Designing a minibinder against a Bacillaceae RNA 2',3'-cyclic phosphodiesterase

The starting design is a 65-residue minibinder with three helices, set against an RNA 2',3'-cyclic phosphodiesterase from Bacillaceae. All structures and outcomes here are computed predictions, untested by experiment.

Target sequence: MSAHYFLGFHADITVREKAVQMQHKLQAADYFRHLTGPQDFHVTLLFLGGWVQGRREKLWTQLQDKQLPAFSLTFSRYAVFGRSERPRVLFLRPDPEGALDEIYQTVIREAARLDFPVPARGYHPHLTLAKKAGKRPFPEPVYGDMEPVTMPVQKLTLYKVRPESNPRYQAEKTIDLGERR

Starting binder: GLIKNEKEVTKDSKKKIEKAMKLGKRIAKIELELLLEFLESNYPHKEMYPIQDLVQSKIDEVKRR

The binder's second helix lies across target Met1, Pro163, Phe47 and Tyr169. The loop after it reaches target Pro119, Arg121 and His124, and the third helix faces target Arg33, Arg83 and Arg88. Each mutant is made from the running best and compared with it. Swapped residues always belong to the binder, and the partners they touch belong to the target.

1. Problem: Loop residues His45 and Glu47 meet target Arg121, the glutamate through a salt bridge. Tyr49 lies against Gly82 and Arg83 and hydrogen-bonds to the Gly82 backbone. What affinity change is expected from His45 to Asn, Glu47 to Tyr and Tyr49 to Ile? Solution: A decrease, so the starting design stays. Asn45 and Tyr47 still touch Arg121, but without a salt bridge, and Ile49 keeps only its contact with Gly82. The lost polar bonds probably account for the drop.

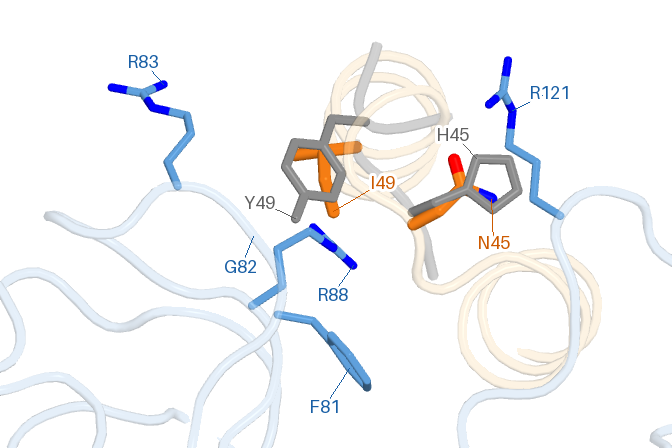
Tyr49 to Ile and His45 to Asn near target Gly82, Arg83 and Arg121, with old side chains gray, new ones orange and target residues blue. Here and below, any dashes link polar atoms that lie close in one sampled model; a bond that most other predictions lack is treated as absent in the text.

2. Problem: On the third helix, Pro50 grazes target Arg83, Asp53 forms salt bridges with Arg83 and Arg88, and Gln56 brushes Arg33, Arg88 and Lys132. Is a mutant with Pro50 to Asp, Asp53 to Gln and Gln56 to Glu predicted to out-bind the running best? Solution: Yes, and it becomes the running best. Asp50 pairs with Arg83 and Glu56 with Arg33 and Arg88, while Gln53 only skims its old partners. The added acids plausibly outweigh the one removed from this positive surface.

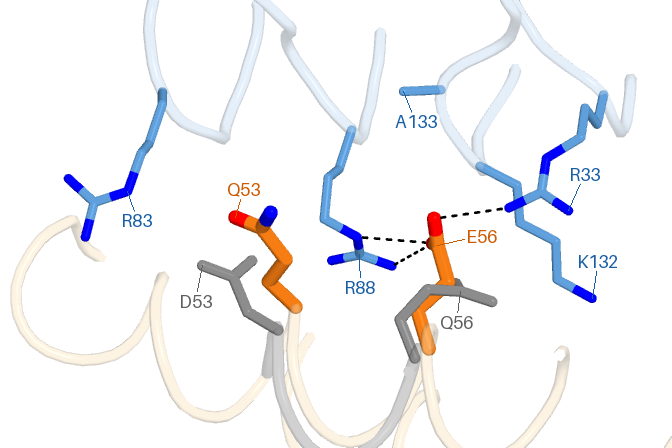
Gln56 to Glu and Asp53 to Gln beside target Arg33, Arg83, Arg88 and Lys132.

3. Problem: Asn5 has no steady partner, Phe38 rests on target Phe47, and Gln53 skims Arg83 and Arg88. Do Asn5 to Asp, Phe38 to Met and Gln53 to Asp reduce predicted affinity? Solution: No, it seems to increase greatly, and all three swaps carry forward. Asp53 regains its salt bridges, Met38 stays on Phe47, and Asp5 grazes Ala120. Binder Ile3 and Lys4 also settle on the target loop from Pro117 to Ala120. The restored charge is a likely contributor, though this mutant cannot apportion the credit.

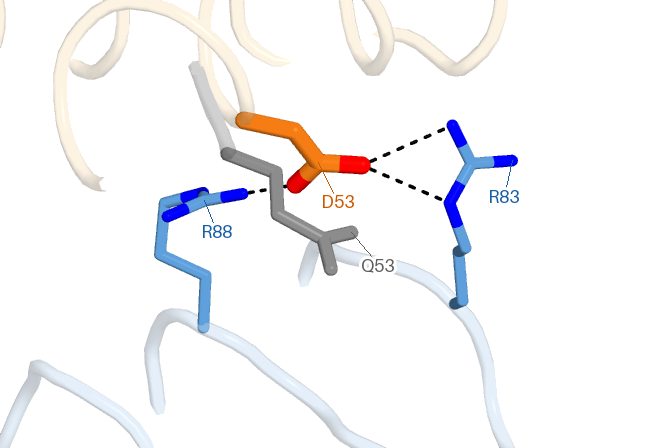
Gln53 to Asp beside target Arg83 and Arg88.

4. Problem: Glu37, on the second helix, lies against target Phe47 and Tyr169, hydrogen-bonds to Tyr169 and forms a salt bridge with Arg168. Should Glu37 to Gln be considered a downgrade in predicted binding? Solution: Yes, a downgrade, and Glu37 stays. Glutamine preserves the packing and hydrogen bond but loses the salt bridge, and binder Ile3 and Lys4 let go of the target. Since the two side chains are similar in shape, charge seems to be what matters.

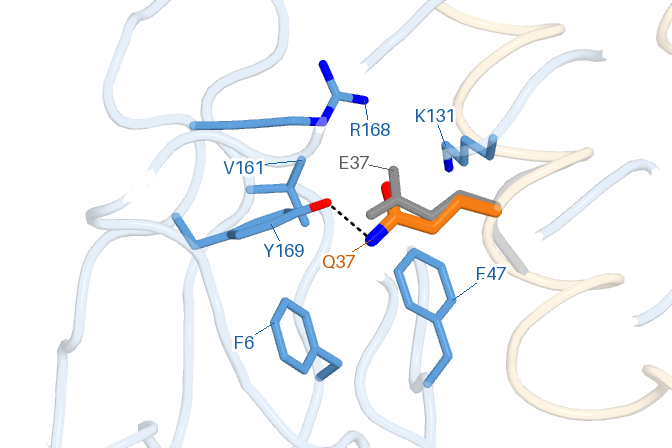
Glu37 to Gln among target Phe47, Arg168 and Tyr169.

5. Problem: Ser41 and Asn42 sit against target Phe47, with Asn42 also bonding to its backbone and touching Pro119. Pro44 rests on Phe81 and His124. Does a mutant with Ser41 to His, Asn42 to Tyr and Pro44 to Leu gain or lose predicted affinity? Solution: It loses a great deal and is discarded. No reliable bound arrangement emerges, so its contacts are unknown. All three replacements are larger, and crowding is one possible cause.

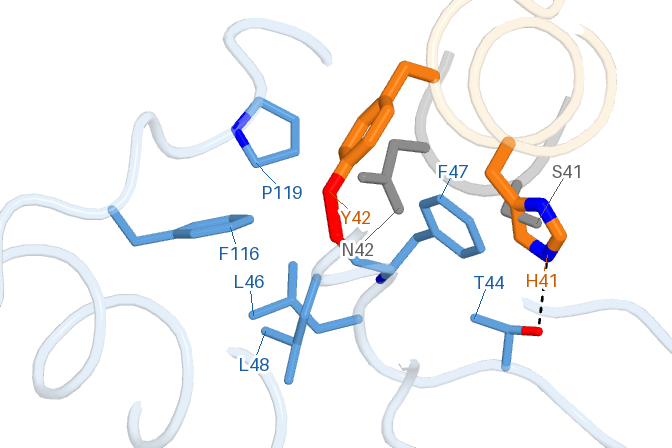
Asn42 to Tyr and Ser41 to His near target Leu46, Phe47 and Pro119.

6. Problem: Glu6, on the first helix, leans on target Arg121 and forms a salt bridge with it. What affinity change is expected from Glu6 to Gln? Solution: None to speak of, and the running best stands. Gln6 hydrogen-bonds to the same arginine, so a neutral polar group appears to suffice here.

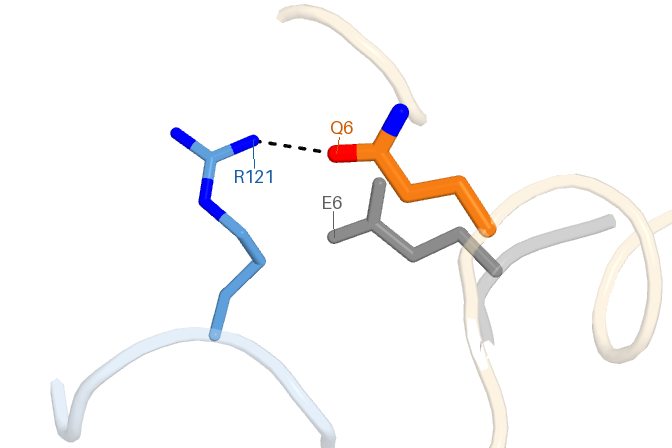
Glu6 to Gln beside target Arg121.

7. Problem: Arg26 pairs with target Glu164, Glu40 pairs with Lys131 while lying against Arg88 and Val89, and His45 touches Arg121. Can Arg26 to Ala, Glu40 to Phe and His45 to Arg out-bind the running best in the prediction? Solution: No, the mutant falls far short and is dropped. Its placement is too uncertain to read. Removing charge partners and putting an arginine near Arg121 could each hurt.

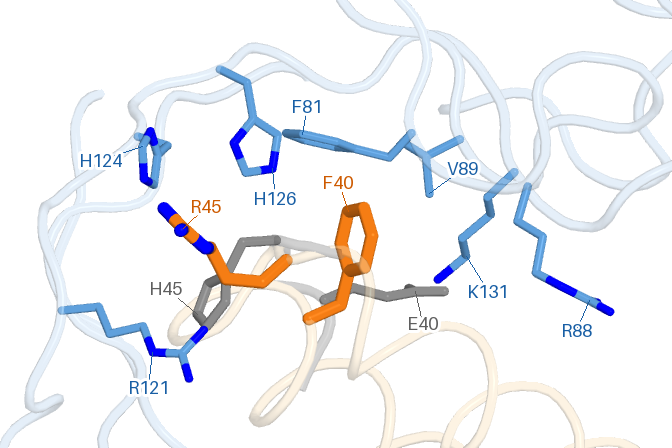
Glu40 to Phe and His45 to Arg near target Arg88, Val89, Arg121 and Lys131.

8. Problem: Leu2, near the binder's N-terminus, touches target Ala112. Does Leu2 to Ile reduce predicted affinity? Solution: No, affinity seems steady, and Leu2 is retained. Ile2 instead rests on Pro117 and makes a backbone-to-backbone hydrogen bond with Val118. This end of the chain may have comparably good ways to lie.

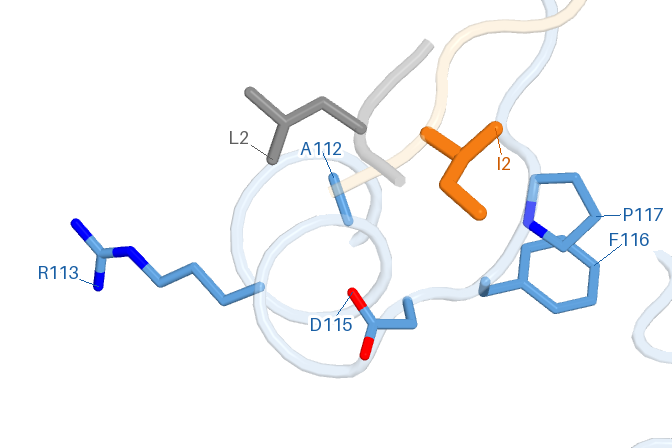
Leu2 to Ile near target Ala112, Phe116 and Pro117.

9. Problem: Glu31 touches target Met1, Glu40 meets Arg88, Val89 and Lys131, and Tyr43 lies on Pro119. Are Glu31 to Lys, Glu40 to His and Tyr43 to His together a predicted downgrade? Solution: Yes, a large one, and none is kept. Lys31 and His43 retain their partners, but His40 touches only Val89, and binder Ile3 and Lys4 lose their hold. The missing Lys131 salt bridge is a reasonable suspect, as in mutant 7, though it is not tested alone.

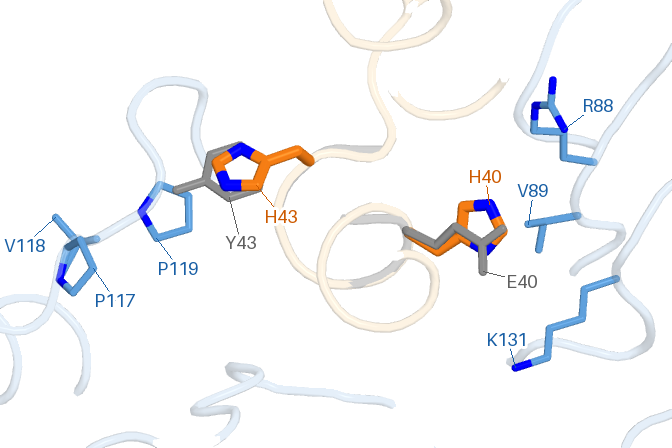
Glu40 to His and Tyr43 to His near target Val89, Pro119 and Lys131.

10. Problem: Arg26 pairs with target Glu164, Tyr49 bonds to the Gly82 backbone, and Glu56 pairs with Arg88. Does a mutant with Arg26 to Lys, Tyr49 to Phe and Glu56 to Asn gain or lose predicted affinity? Solution: It loses heavily, leaving the running best unchanged. Lys26 touches Glu164 without a salt bridge, Phe49 lies on Phe81 and Gly82 without the hydrogen bond, and Asn56 only brushes Arg88 and Lys132. Binder Ile3 and Lys4 also detach. These conservative-looking swaps each shed a polar bond, and the costs probably add up.

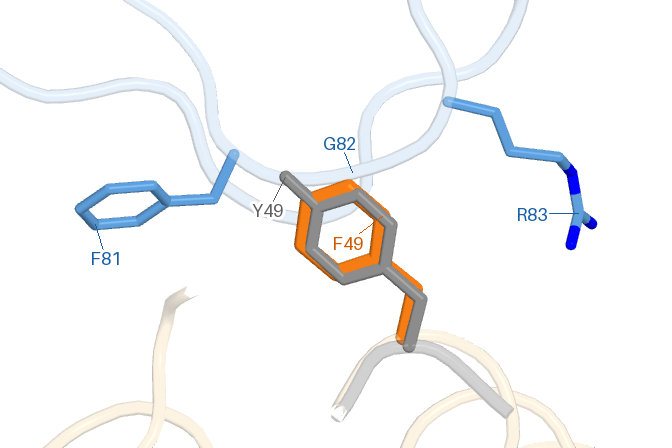
Tyr49 to Phe beside target Phe81, Gly82 and Arg83.

11. Problem: Lys4 rests on target Pro117 and bonds backbone to backbone with Val118. Glu47 pairs with Arg121, and Tyr49 bonds to Gly82. What affinity change is expected from Lys4 to Pro, Glu47 to His and Tyr49 to Ile? Solution: A large decrease, so the mutant is set aside. Pro4 has no steady partner, His47 offers Arg121 a hydrogen bond in place of a salt bridge, and Ile49 touches Gly82 and Arg83 without bonding. Binder Glu6 also loses Arg121. The overlap with mutant 1 casts suspicion on positions 47 and 49.

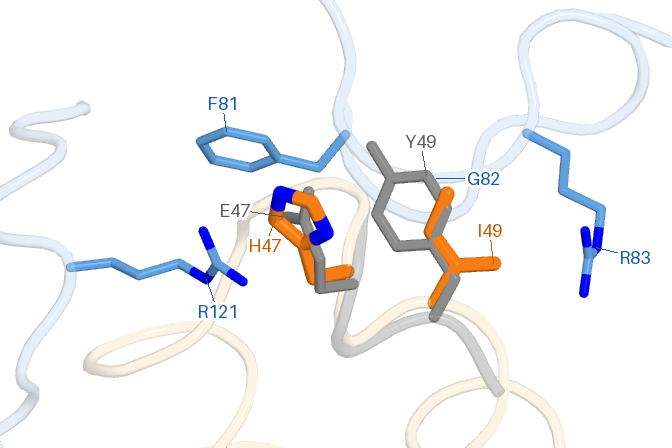
Tyr49 to Ile and Glu47 to His near target Gly82, Arg83 and Arg121.

12. Problem: Lys4, at the start of the first helix, holds target Pro117 and Val118. Is Lys4 to Pro alone predicted to out-bind the running best? Solution: Yes, and it becomes the running best. Pro4 makes no lasting contact, but binder Gly1 and Ile3 now engage Arg121, and Asp5 hydrogen-bonds to the Ala120 backbone. Proline often suits the start of a helix and may position these neighbours. The gain also suggests that the other two swaps caused the drop in mutant 11.

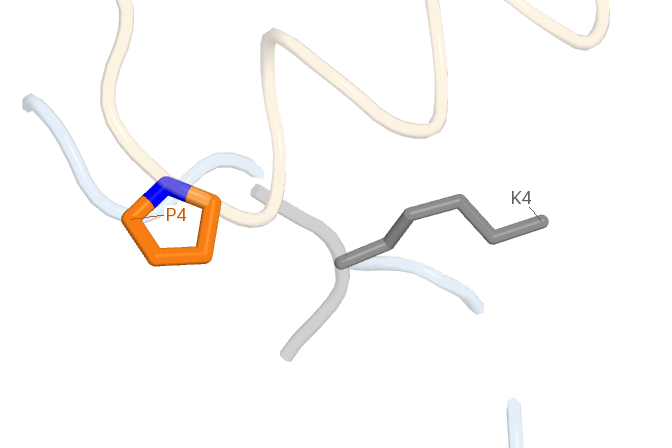
Lys4 to Pro, with the old binder laid onto the new pose and no target residue close enough to draw.

13. Problem: Asp53 forms salt bridges with target Arg83 and Arg88. Does Asp53 to Gln alone reduce predicted affinity? Solution: Yes, it seems to fall sharply, and Asp53 stays. Gln53 merely grazes Arg88, and binder Gly1 and Ile3 lose contacts too. A neutral amide apparently cannot replace an acid between these arginines. Mutant 2 therefore probably improved despite this swap, and reversing it probably helped mutant 3.

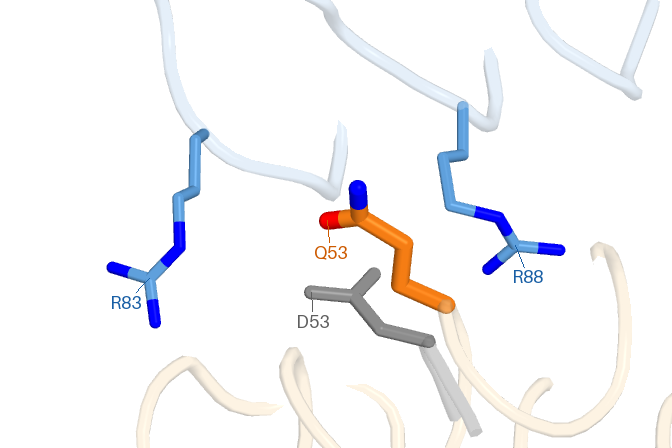
Asp53 to Gln beside target Arg83 and Arg88.

14. Problem: Glu6 pairs with target Arg121, Tyr43 lies on Pro119, and Asp50 pairs with Arg83. Should Glu6 to Ala, Tyr43 to Thr and Asp50 to Ser count as a predicted downgrade? Solution: Yes, a severe one, and the running best holds. The mutant has no dependable placement. Glu6 gave up its charge harmlessly in mutant 6, so losing the Tyr43 ring or the Asp50 charge seems likelier to matter, although alanine also cannot hydrogen-bond as glutamine does.

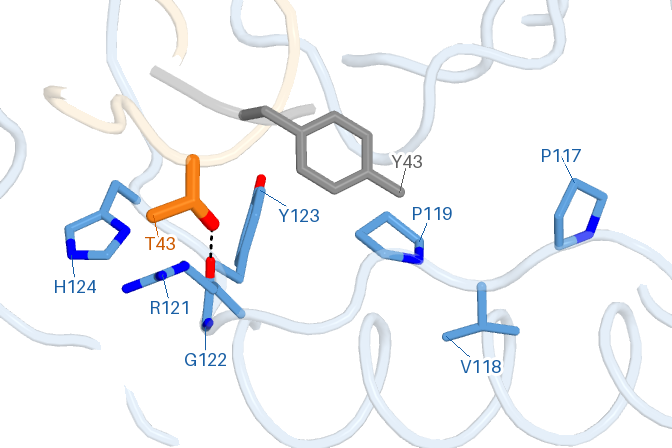
Tyr43 to Thr near target Pro117, Val118, Pro119 and Arg121.

15. Problem: Asn42 bonds to the backbone of target Phe47, Pro44 rests on Phe81 and His124, and Glu56 now pairs with Arg33, Arg86 and Arg88. Does a mutant with Asn42 to Tyr, Pro44 to Ile and Glu56 to His gain or lose predicted affinity? Solution: It loses a lot and is not adopted. Its position on the target is unresolved. Tyr42, shared with mutant 5, may be too bulky, and His56 removes an acid from an arginine cluster.

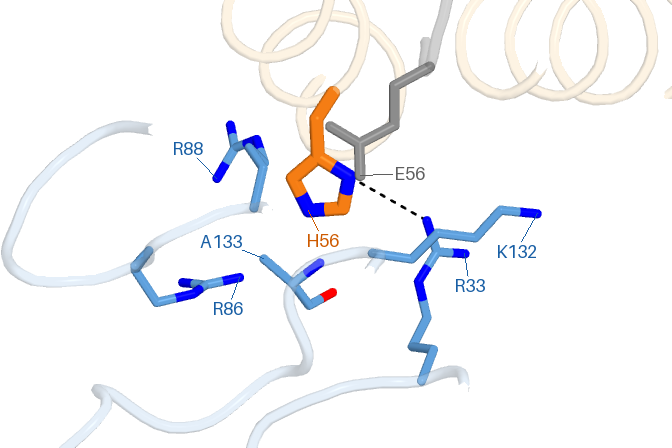
Glu56 to His among target Arg33, Arg86 and Arg88.

16. Problem: Glu37 engages target Phe47, Arg168 and Tyr169, Pro44 rests on Phe81 and His124, and Lys63 sits near the like-charged Arg33. What affinity change is expected from Glu37 to Ser, Pro44 to Trp and Lys63 to Tyr? Solution: A decrease, so the running best remains. Ser37 reaches only Phe47, Trp44 keeps the proline's partners, and Tyr63 brushes Lys132. Losing Arg168 echoes mutant 4 and may outweigh any relief from repulsion. Tryptophan's fit suggests that bulk at position 44 does not alone explain mutants 5 and 15.

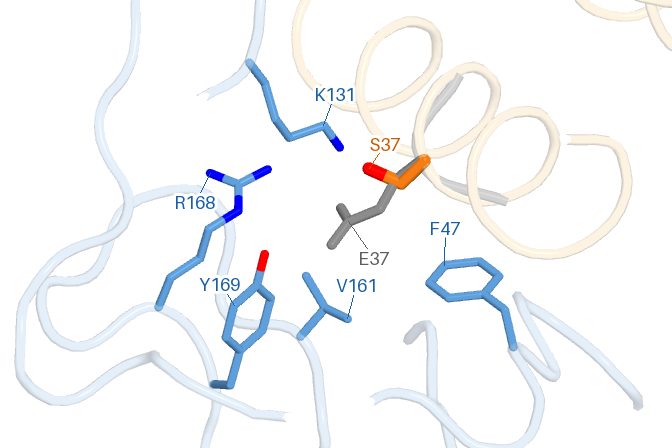
Glu37 to Ser near target Phe47, Arg168 and Tyr169.

The best design overall is mutant 12, confidently placed and predicted to bind far better than the start. It carries Lys4 to Pro, Asn5 to Asp, Phe38 to Met, Pro50 to Asp and Gln56 to Glu, with the original Asp53 restored.

Final binder: GLIPDEKEVTKDSKKKIEKAMKLGKRIAKIELELLLEMLESNYPHKEMYDIQDLVESKIDEVKRR

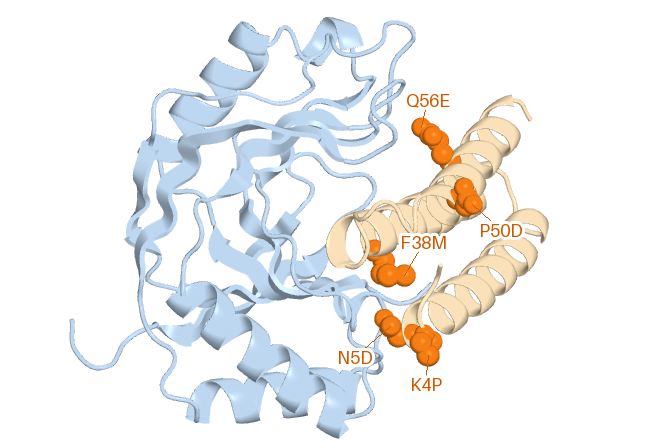
The whole final complex, with the target pale blue, the binder pale orange and side chains that differ from the start as orange spheres.

The predictions favor a binder that answers this target's positive residues with acids. Single swaps support Asp53 between target Arg83 and Arg88, and Glu37 at target Arg168. Grouped swaps point less firmly to binder Asp50, Glu56, Glu40 and Glu47, and to keeping the hydrogen bonds of Tyr49 and Asn42 and the salt bridge of Arg26. Nonpolar Ile30, Leu34 and Met38 cover the target surface from Met1 and Pro163 to Phe47, and Tyr43 covers Pro119. Proline is favored at binder position 4, while position 2 accepts Leu or Ile and position 6 accepts Glu or Gln. The predictions argue against neutralizing the central acids, stripping the hydroxyl from Tyr49 or, more tentatively, adding bulk at positions 41 and 42.